# Substitutions in a minibinder against a gamma-glutamylcyclotransferase family protein

A helical glutamate stood out at the target site, where it met both leucines and arginines of a 63-residue minibinder. The target was a gamma-glutamylcyclotransferase family protein from Aestuariivivens sediminis. All structures and binding effects described here were computed, and none was measured.

Target sequence: MHSTNYLFVYGTLLSDVNNAMSKFLETHSEYVGKGYFPGKLYMVDWYPGAIAIKQGKNKVFGRIYRMSNAQKVLEVLDGYEGIDEGLYKRHIMEVFLESKTVYNCWVYLYNQPITDLEQIQSGDFLNP

Starting binder sequence: MSEKLRILLRLRRSMYDQNPDGLDDPDAIADFREKIKEAREIDDVDAIEEKVEELLEEVERQQ

Predicted complex (target, then binder):
């Protein structure tokens, strides 16, 4: 799969942050629900980064949005997430809801070394 | 992550988070990209920090 209109966010784009970027996402998408994927969440600075790991019990929790214009939204998010410097990279991943529904979502995964970063054990940026 | 990359990420996050009107404006997005390129061309950490502060002030004045 090489495209989707669904986006999963787990960090500073969550609506609770209530900044210009979270409002931009709300304006250009429709909230679908809470979800998770197998992975680990780290505190990069005052903002998080996740890596995907299929093995083990760790989950990264967040929210799924359906973008009304994926090309426009992803262009802005790519600039925000530093794709050009390789800070984050986006991947299409299976994201799971409690209902067992699965969405294929764009996810911005952290793309730098995690060696010195603290793990957010809960996997949930809003409830560390 | 290198100190240069950390500074560049701070510039990106600050510029986007502090400019709600620009996020829907293609000219503003293009301007953000050019400012990031300016900072990225500097290798000296102290010089990048100074340049980033200058660029953030420019964005603020354009609001």

That glutamate was target E85. The binder's first helix ran past it toward target Y80 and M21, and its second helix reached target F24 and H28. Each variant was made from the working design, the best binder up to that point, and compared with it. Residues belong to the binder unless identified as the target's.

## 1. M1Q, L5K and D24E

The M1Q, L5K, D24E variant was predicted to bind about as strongly as the starting design, which remained the working design. Q1 let go of target L87 and Q112, but K5 lay against both. E24 kept the hydrogen bond to target H28 and the salt bridge to target K72 while also reaching target F24, suggesting room for a longer acid.

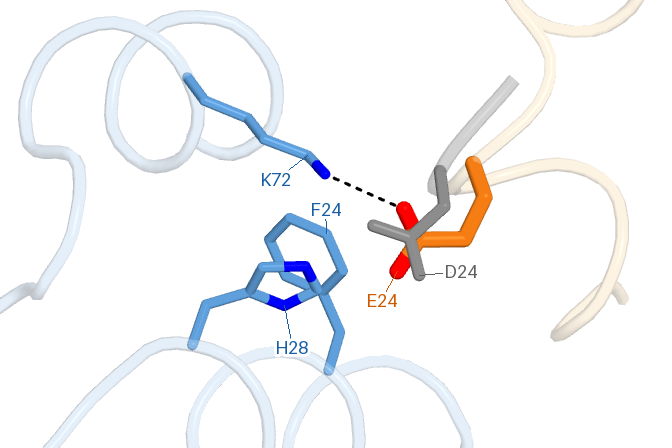
D24E beside target F24, H28 and K72, with the old side chain gray, the new one orange and target residues blue. Dashes in these pictures mark polar contacts in a single prediction; the text goes by what most predictions agree on, which may be fewer bonds.

## 2. L23Y and R33Y

L23Y with R33Y was computed to be a probable impairment, and a large one. In helix 2, Y23 stayed against target M21 and F24 and exchanged target A20 for V76, while neighboring D24 lost its bond to target H28. The ring may have crowded this patch, although Y33 in helix 3, which only grazed target G79, could have shared the blame.

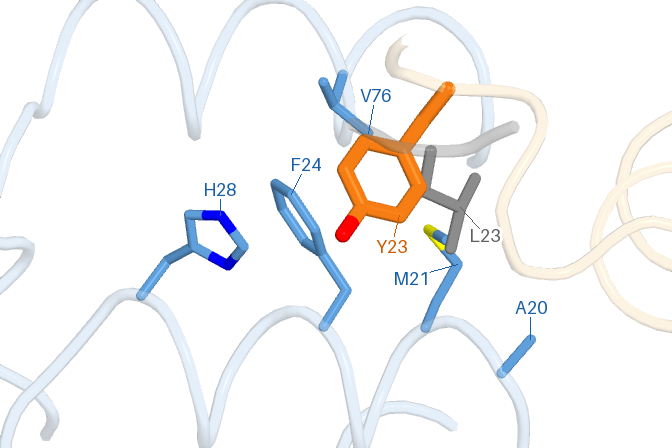
L23Y among target A20, M21, F24, H28 and V76.

## 3. Y16F and L23F

After Y16F and L23F, predicted affinity was greatly reduced. Lacking the hydroxyl, F16 still met target M21, V76 and Y80 but no longer target G79. F23 left target A20, M21 and F24 for target V76 alone. Both new side chains were hydrophobic, so fit probably mattered more than nonpolar character by itself.

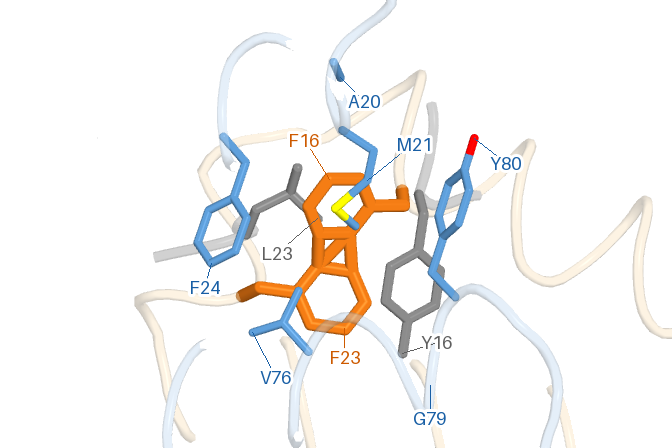
Y16F and L23F with target A20, M21, F24, V76, G79 and Y80.

## 4. N19L and I36L

Modeling suggested that, upon N19L and I36L, the binder lost much of its affinity. Neither the loop asparagine nor the helix 3 isoleucine had gripped the target, and L19 merely brushed target A20 and M21. Nearby, however, D17 lost target N19, and P20 and L23 lost target A20. The binder's asparagine may have shaped the turn that positioned these neighbors.

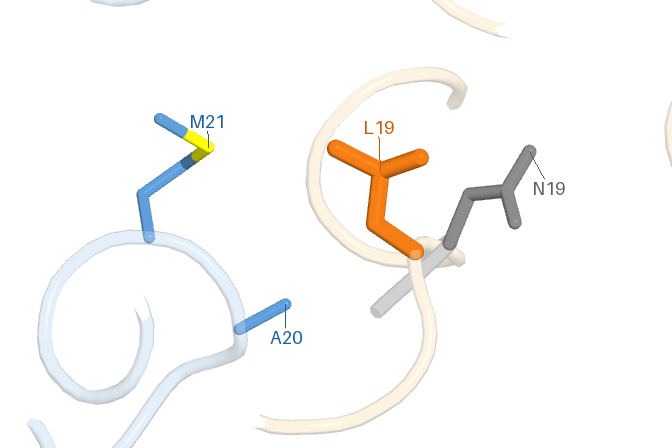
N19L near target A20 and M21.

## 5. L5F, R12K and R40K

For the L5F, R12K, R40K variant, the modeled interface bound far worse. Both arginines had formed salt bridges with target E85, and neither lysine did, although K40 bonded to the backbone of target D84. K12 also lacked the hydrogen bond to the backbone of target G79, and F5 moved off target E85. Positive charge alone apparently could not replace arginine's broad, bond-donating guanidinium group.

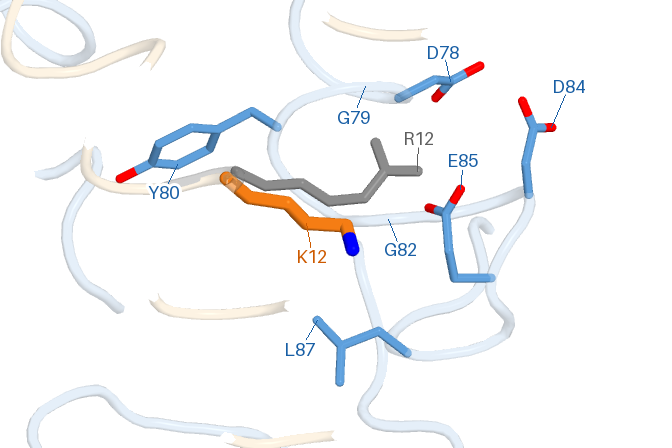
R12K with target residues including G79, Y80, G82 and E85.

## 6. D17G and G22S

D17G with G22S was predicted to be a probable improvement, and both entered the working design. At the end of helix 1, G17 gave up the aspartate's contact with target N19 and only skimmed target A20. Position 22 made no lasting contact before or after, while L23 shifted from target A20 to V76. The turn may have settled differently, but the contacts did not clearly explain the gain.

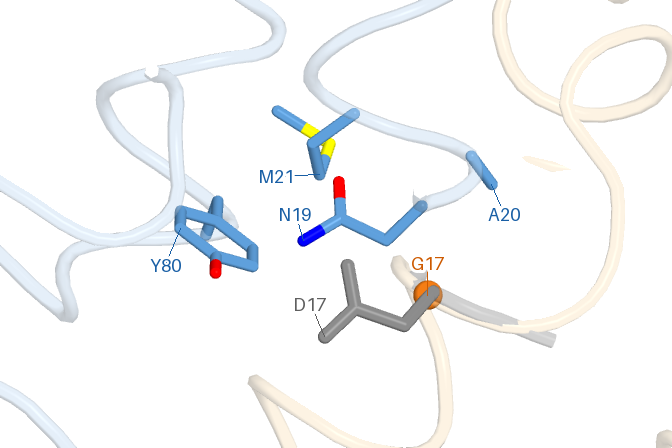
D17G beside target N19, A20, M21 and Y80.

## 7. L5R and Y16L

After L5R and Y16L, computed affinity fell sharply. L16 retained target G79 and Y80 but lost target M21 and V76, and R13 lost its hydrogen bond to target T12. R5 gained hydrogen bonds to target Q112 and the backbone of target E85. Leucine seemed too small for the surface that tyrosine had covered, though its effect was not isolated.

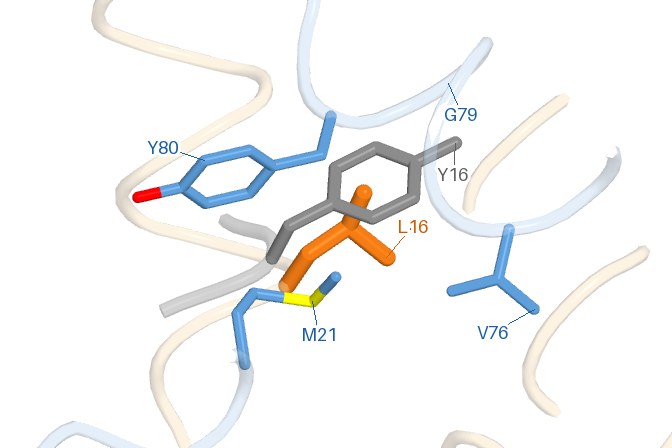
Y16L with target M21, V76, G79 and Y80.

## 8. R13G and R33M

Upon R13G and R33M, modeling indicated a severe loss of affinity and could not place the binder reliably. R13 had bonded to target T12, rested against target Y47 and Y80, and paired with target E81. R33 had paired with target E75 in the working design. Removing both charges plausibly cost these anchors, and glycine may also have loosened helix 1.

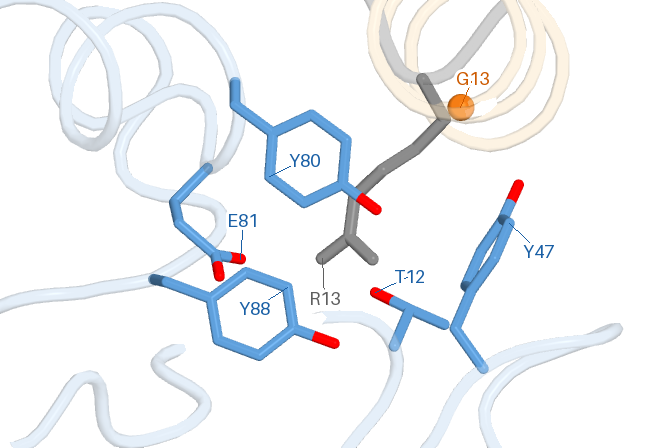
R13G laid onto the earlier design's pose, with target T12, Y47, Y80, E81 and Y88.

## 9. L5E, Q18M and R33F

The L5E, Q18M, R33F variant was expected to bind far less strongly than the working design. E5 kept target L87 but left target E85, perhaps through repulsion between the acids. F33 traded the salt bridge with target E75 for contact with target G79, and position 18 remained peripheral. Elsewhere, R13 lost its bond to target T12, and Y16 slipped off target V76 and G79.

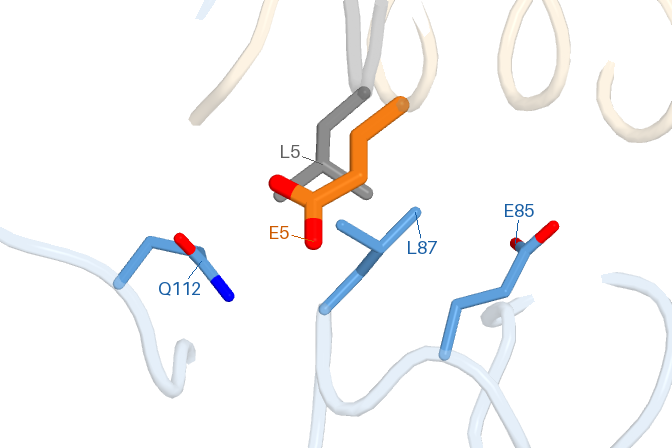
L5E near target E85, L87 and Q112.

## 10. R12I, L23K and R33D

Together, R12I, L23K and R33D gave a probable large impairment in the calculations, with no trustworthy bound structure. Isoleucine could not reproduce the polar bonds of R12 to target G79 and E85. Lysine brought charge to a position facing nonpolar target M21, F24 and V76, and aspartate replaced the partner of target E75 with a like charge. Any of these could have contributed.

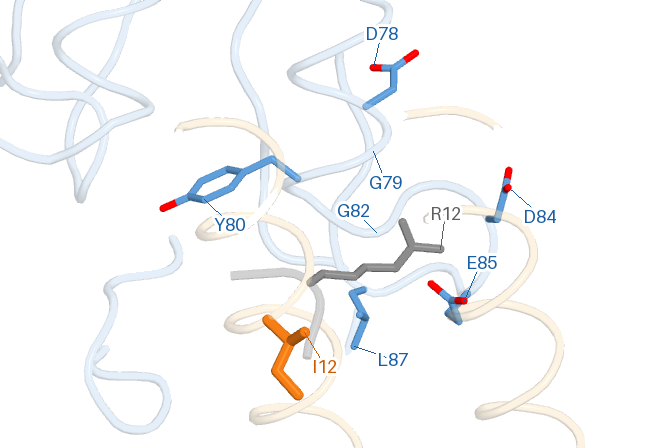
R12I laid onto the earlier design's pose, with target residues including G79, G82 and E85.

## 11. L23I, D24E and R33N

Following L23I, D24E and R33N, predicted affinity was much reduced. I23 preserved the leucine's contacts and added target A20, while E24 still bonded to target H28 and K72. N33, however, made no stable contact. The missing salt bridge to target E75 was the most visible suspect, although a cost from isoleucine's different branching could not be excluded.

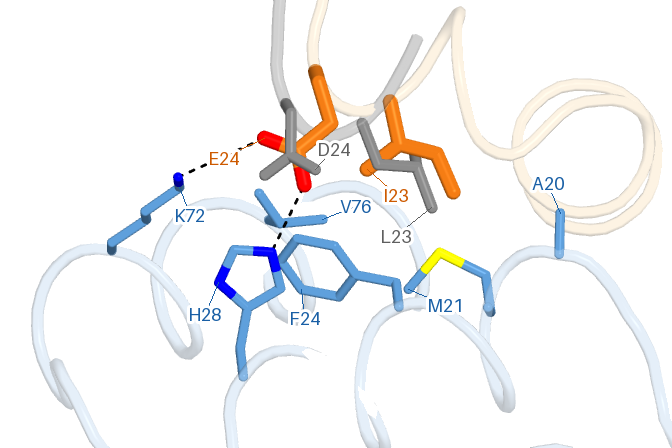
L23I and D24E with target A20, M21, F24, H28, K72 and V76.

## 12. N19T and D24Q

Modeling suggested that N19T and D24Q cost the binder a great deal of affinity. Q24 rested against target F24 and H28, but the neutral amide made neither the hydrogen bond to that histidine nor the salt bridge to target K72. T19, like the asparagine, hardly reached target A20, so any effect it had was probably on the loop itself.

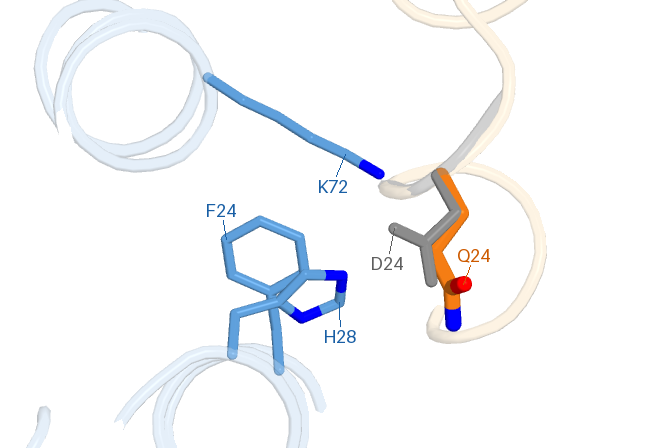
D24Q beside target F24, H28 and K72.

## 13. L9A, P26D and I29L

For the L9A, P26D, I29L variant, the interface was predicted to bind better, and all three substitutions were carried forward. Early in helix 3, where proline had made no steady contact, D26 formed a salt bridge with target K72 as D24 relinquished its own, despite lying near acidic target E75. A9 largely withdrew from target Y47 and L87, R10 gained target W46, and position 29 stayed marginal. Either the new charge pairing or a resettling of helix 1 might have produced the gain.

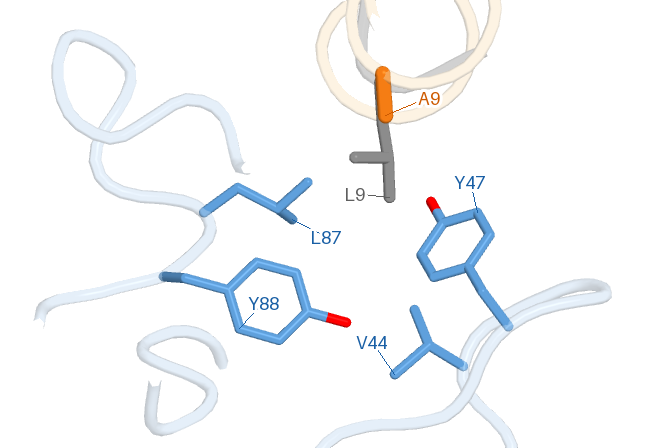
L9A with target V44, Y47, L87 and Y88.

## 14. M1V, L8A and L23Q

The M1V, L8A, L23Q variant was computed to bind far less strongly than the working design, and its placement was uncertain. M1 had touched target V44 and L87, L8 had leaned on target E85, and L23 had covered target M21, F24 and V76. Shortening the first two and making the third polar probably weakened packing at both ends of the interface.

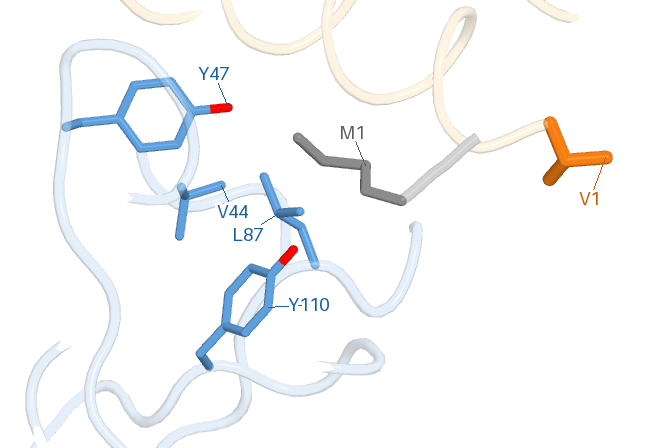
M1V laid onto the earlier design's pose, with target V44, Y47, L87 and Y110.

## 15. Y16W, L23M and D24S

Y16W, L23M and D24S were modeled as a probable impairment. W16 gained a hydrogen bond to the backbone of target V76 but lost target M21. M23 held only target V76, leaving target M21 and F24 to P20. The short S24 did not bond to target H28, and R33 parted from target E75. The new contacts apparently did not repay these losses.

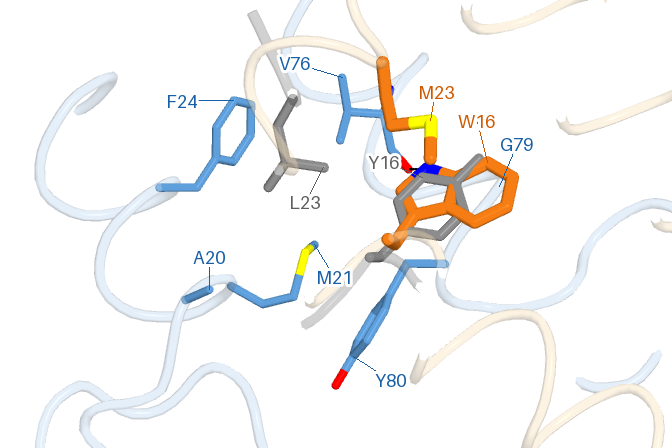
Y16W and L23M with target A20, M21, F24, V76, G79 and Y80.

## 16. L8A and N19T

After L8A and N19T, predicted affinity dropped steeply, and no dependable complex emerged. Alanine removed most of the side chain that had rested on target E85, while threonine altered a loop position that had scarcely met target A20. Each substitution had appeared in an earlier, much poorer variant, but neither was tested alone, so the cause remained unresolved.

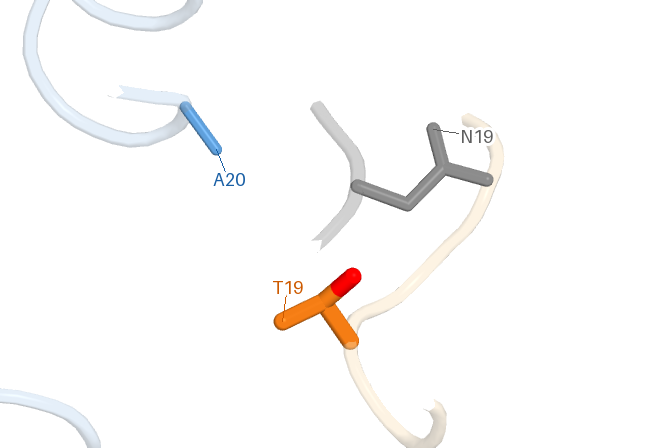
N19T laid onto the earlier design's pose, near target A20.

## 17. L8I, D24E and L55F

For the L8I, D24E, L55F variant, the modeled interface bound about as before, and the working design was kept. I8 touched target E85 more lightly, while R12 added packing there. E24 again preserved the bond to target H28 and reached target F24. Position 55, in helix 4, stayed out of contact.

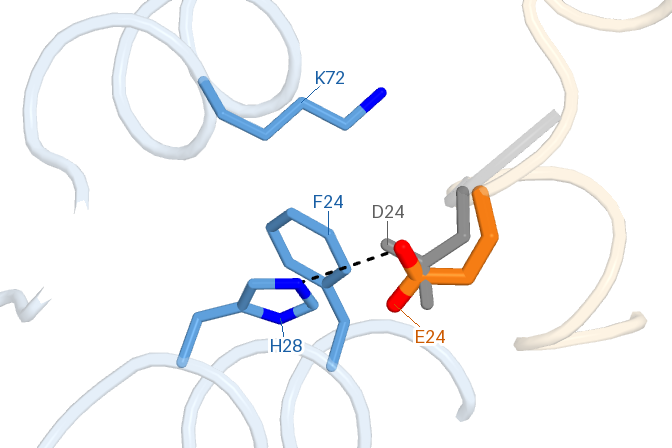
D24E with target F24, H28 and K72.

## The final design and what the target favors

The best design was variant 13, which carried L9A, D17G, G22S, P26D and I29L. It was predicted to bind far better than the starting design, with a confidently modeled interface.

Final binder sequence: MSEKLRILARLRRSMYGQNPDSLDDDDALADFREKIKEAREIDDVDAIEEKVEELLEEVERQQ

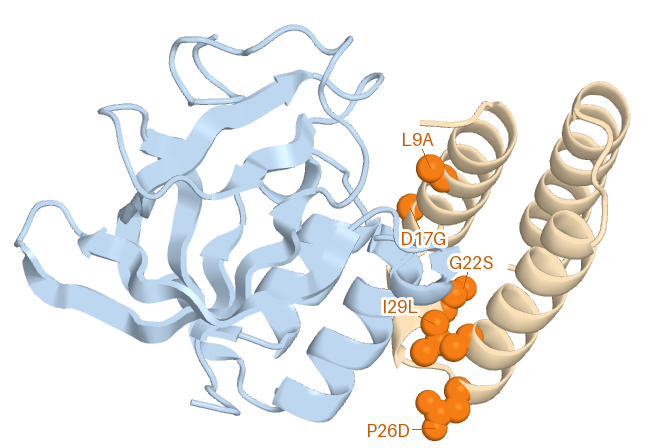
The final complex, with the target pale blue, the binder pale orange and side chains that differ from the start as orange spheres.

The predictions favored arginines facing the target's acids: R12 at target E85, R13 at target E81 and the adjacent tyrosines, and R33 at target E75. On the nonpolar patch formed by target M21, F24 and V76, they favored tyrosine at position 16 and leucine at 23. Beside it, they favored an acid of either length at 24 for target H28, and the best design added aspartate at 26 for target K72. A bulky aliphatic residue at 8 and asparagine at 19 appeared worth keeping, whereas positions 9 and 17 accepted small residues.

The predictions disfavored variants that replaced those arginines, altered Y16 or L23 even conservatively, or neutralized position 24. Because substitutions always came in groups, each of these preferences remained an inference about the individual position.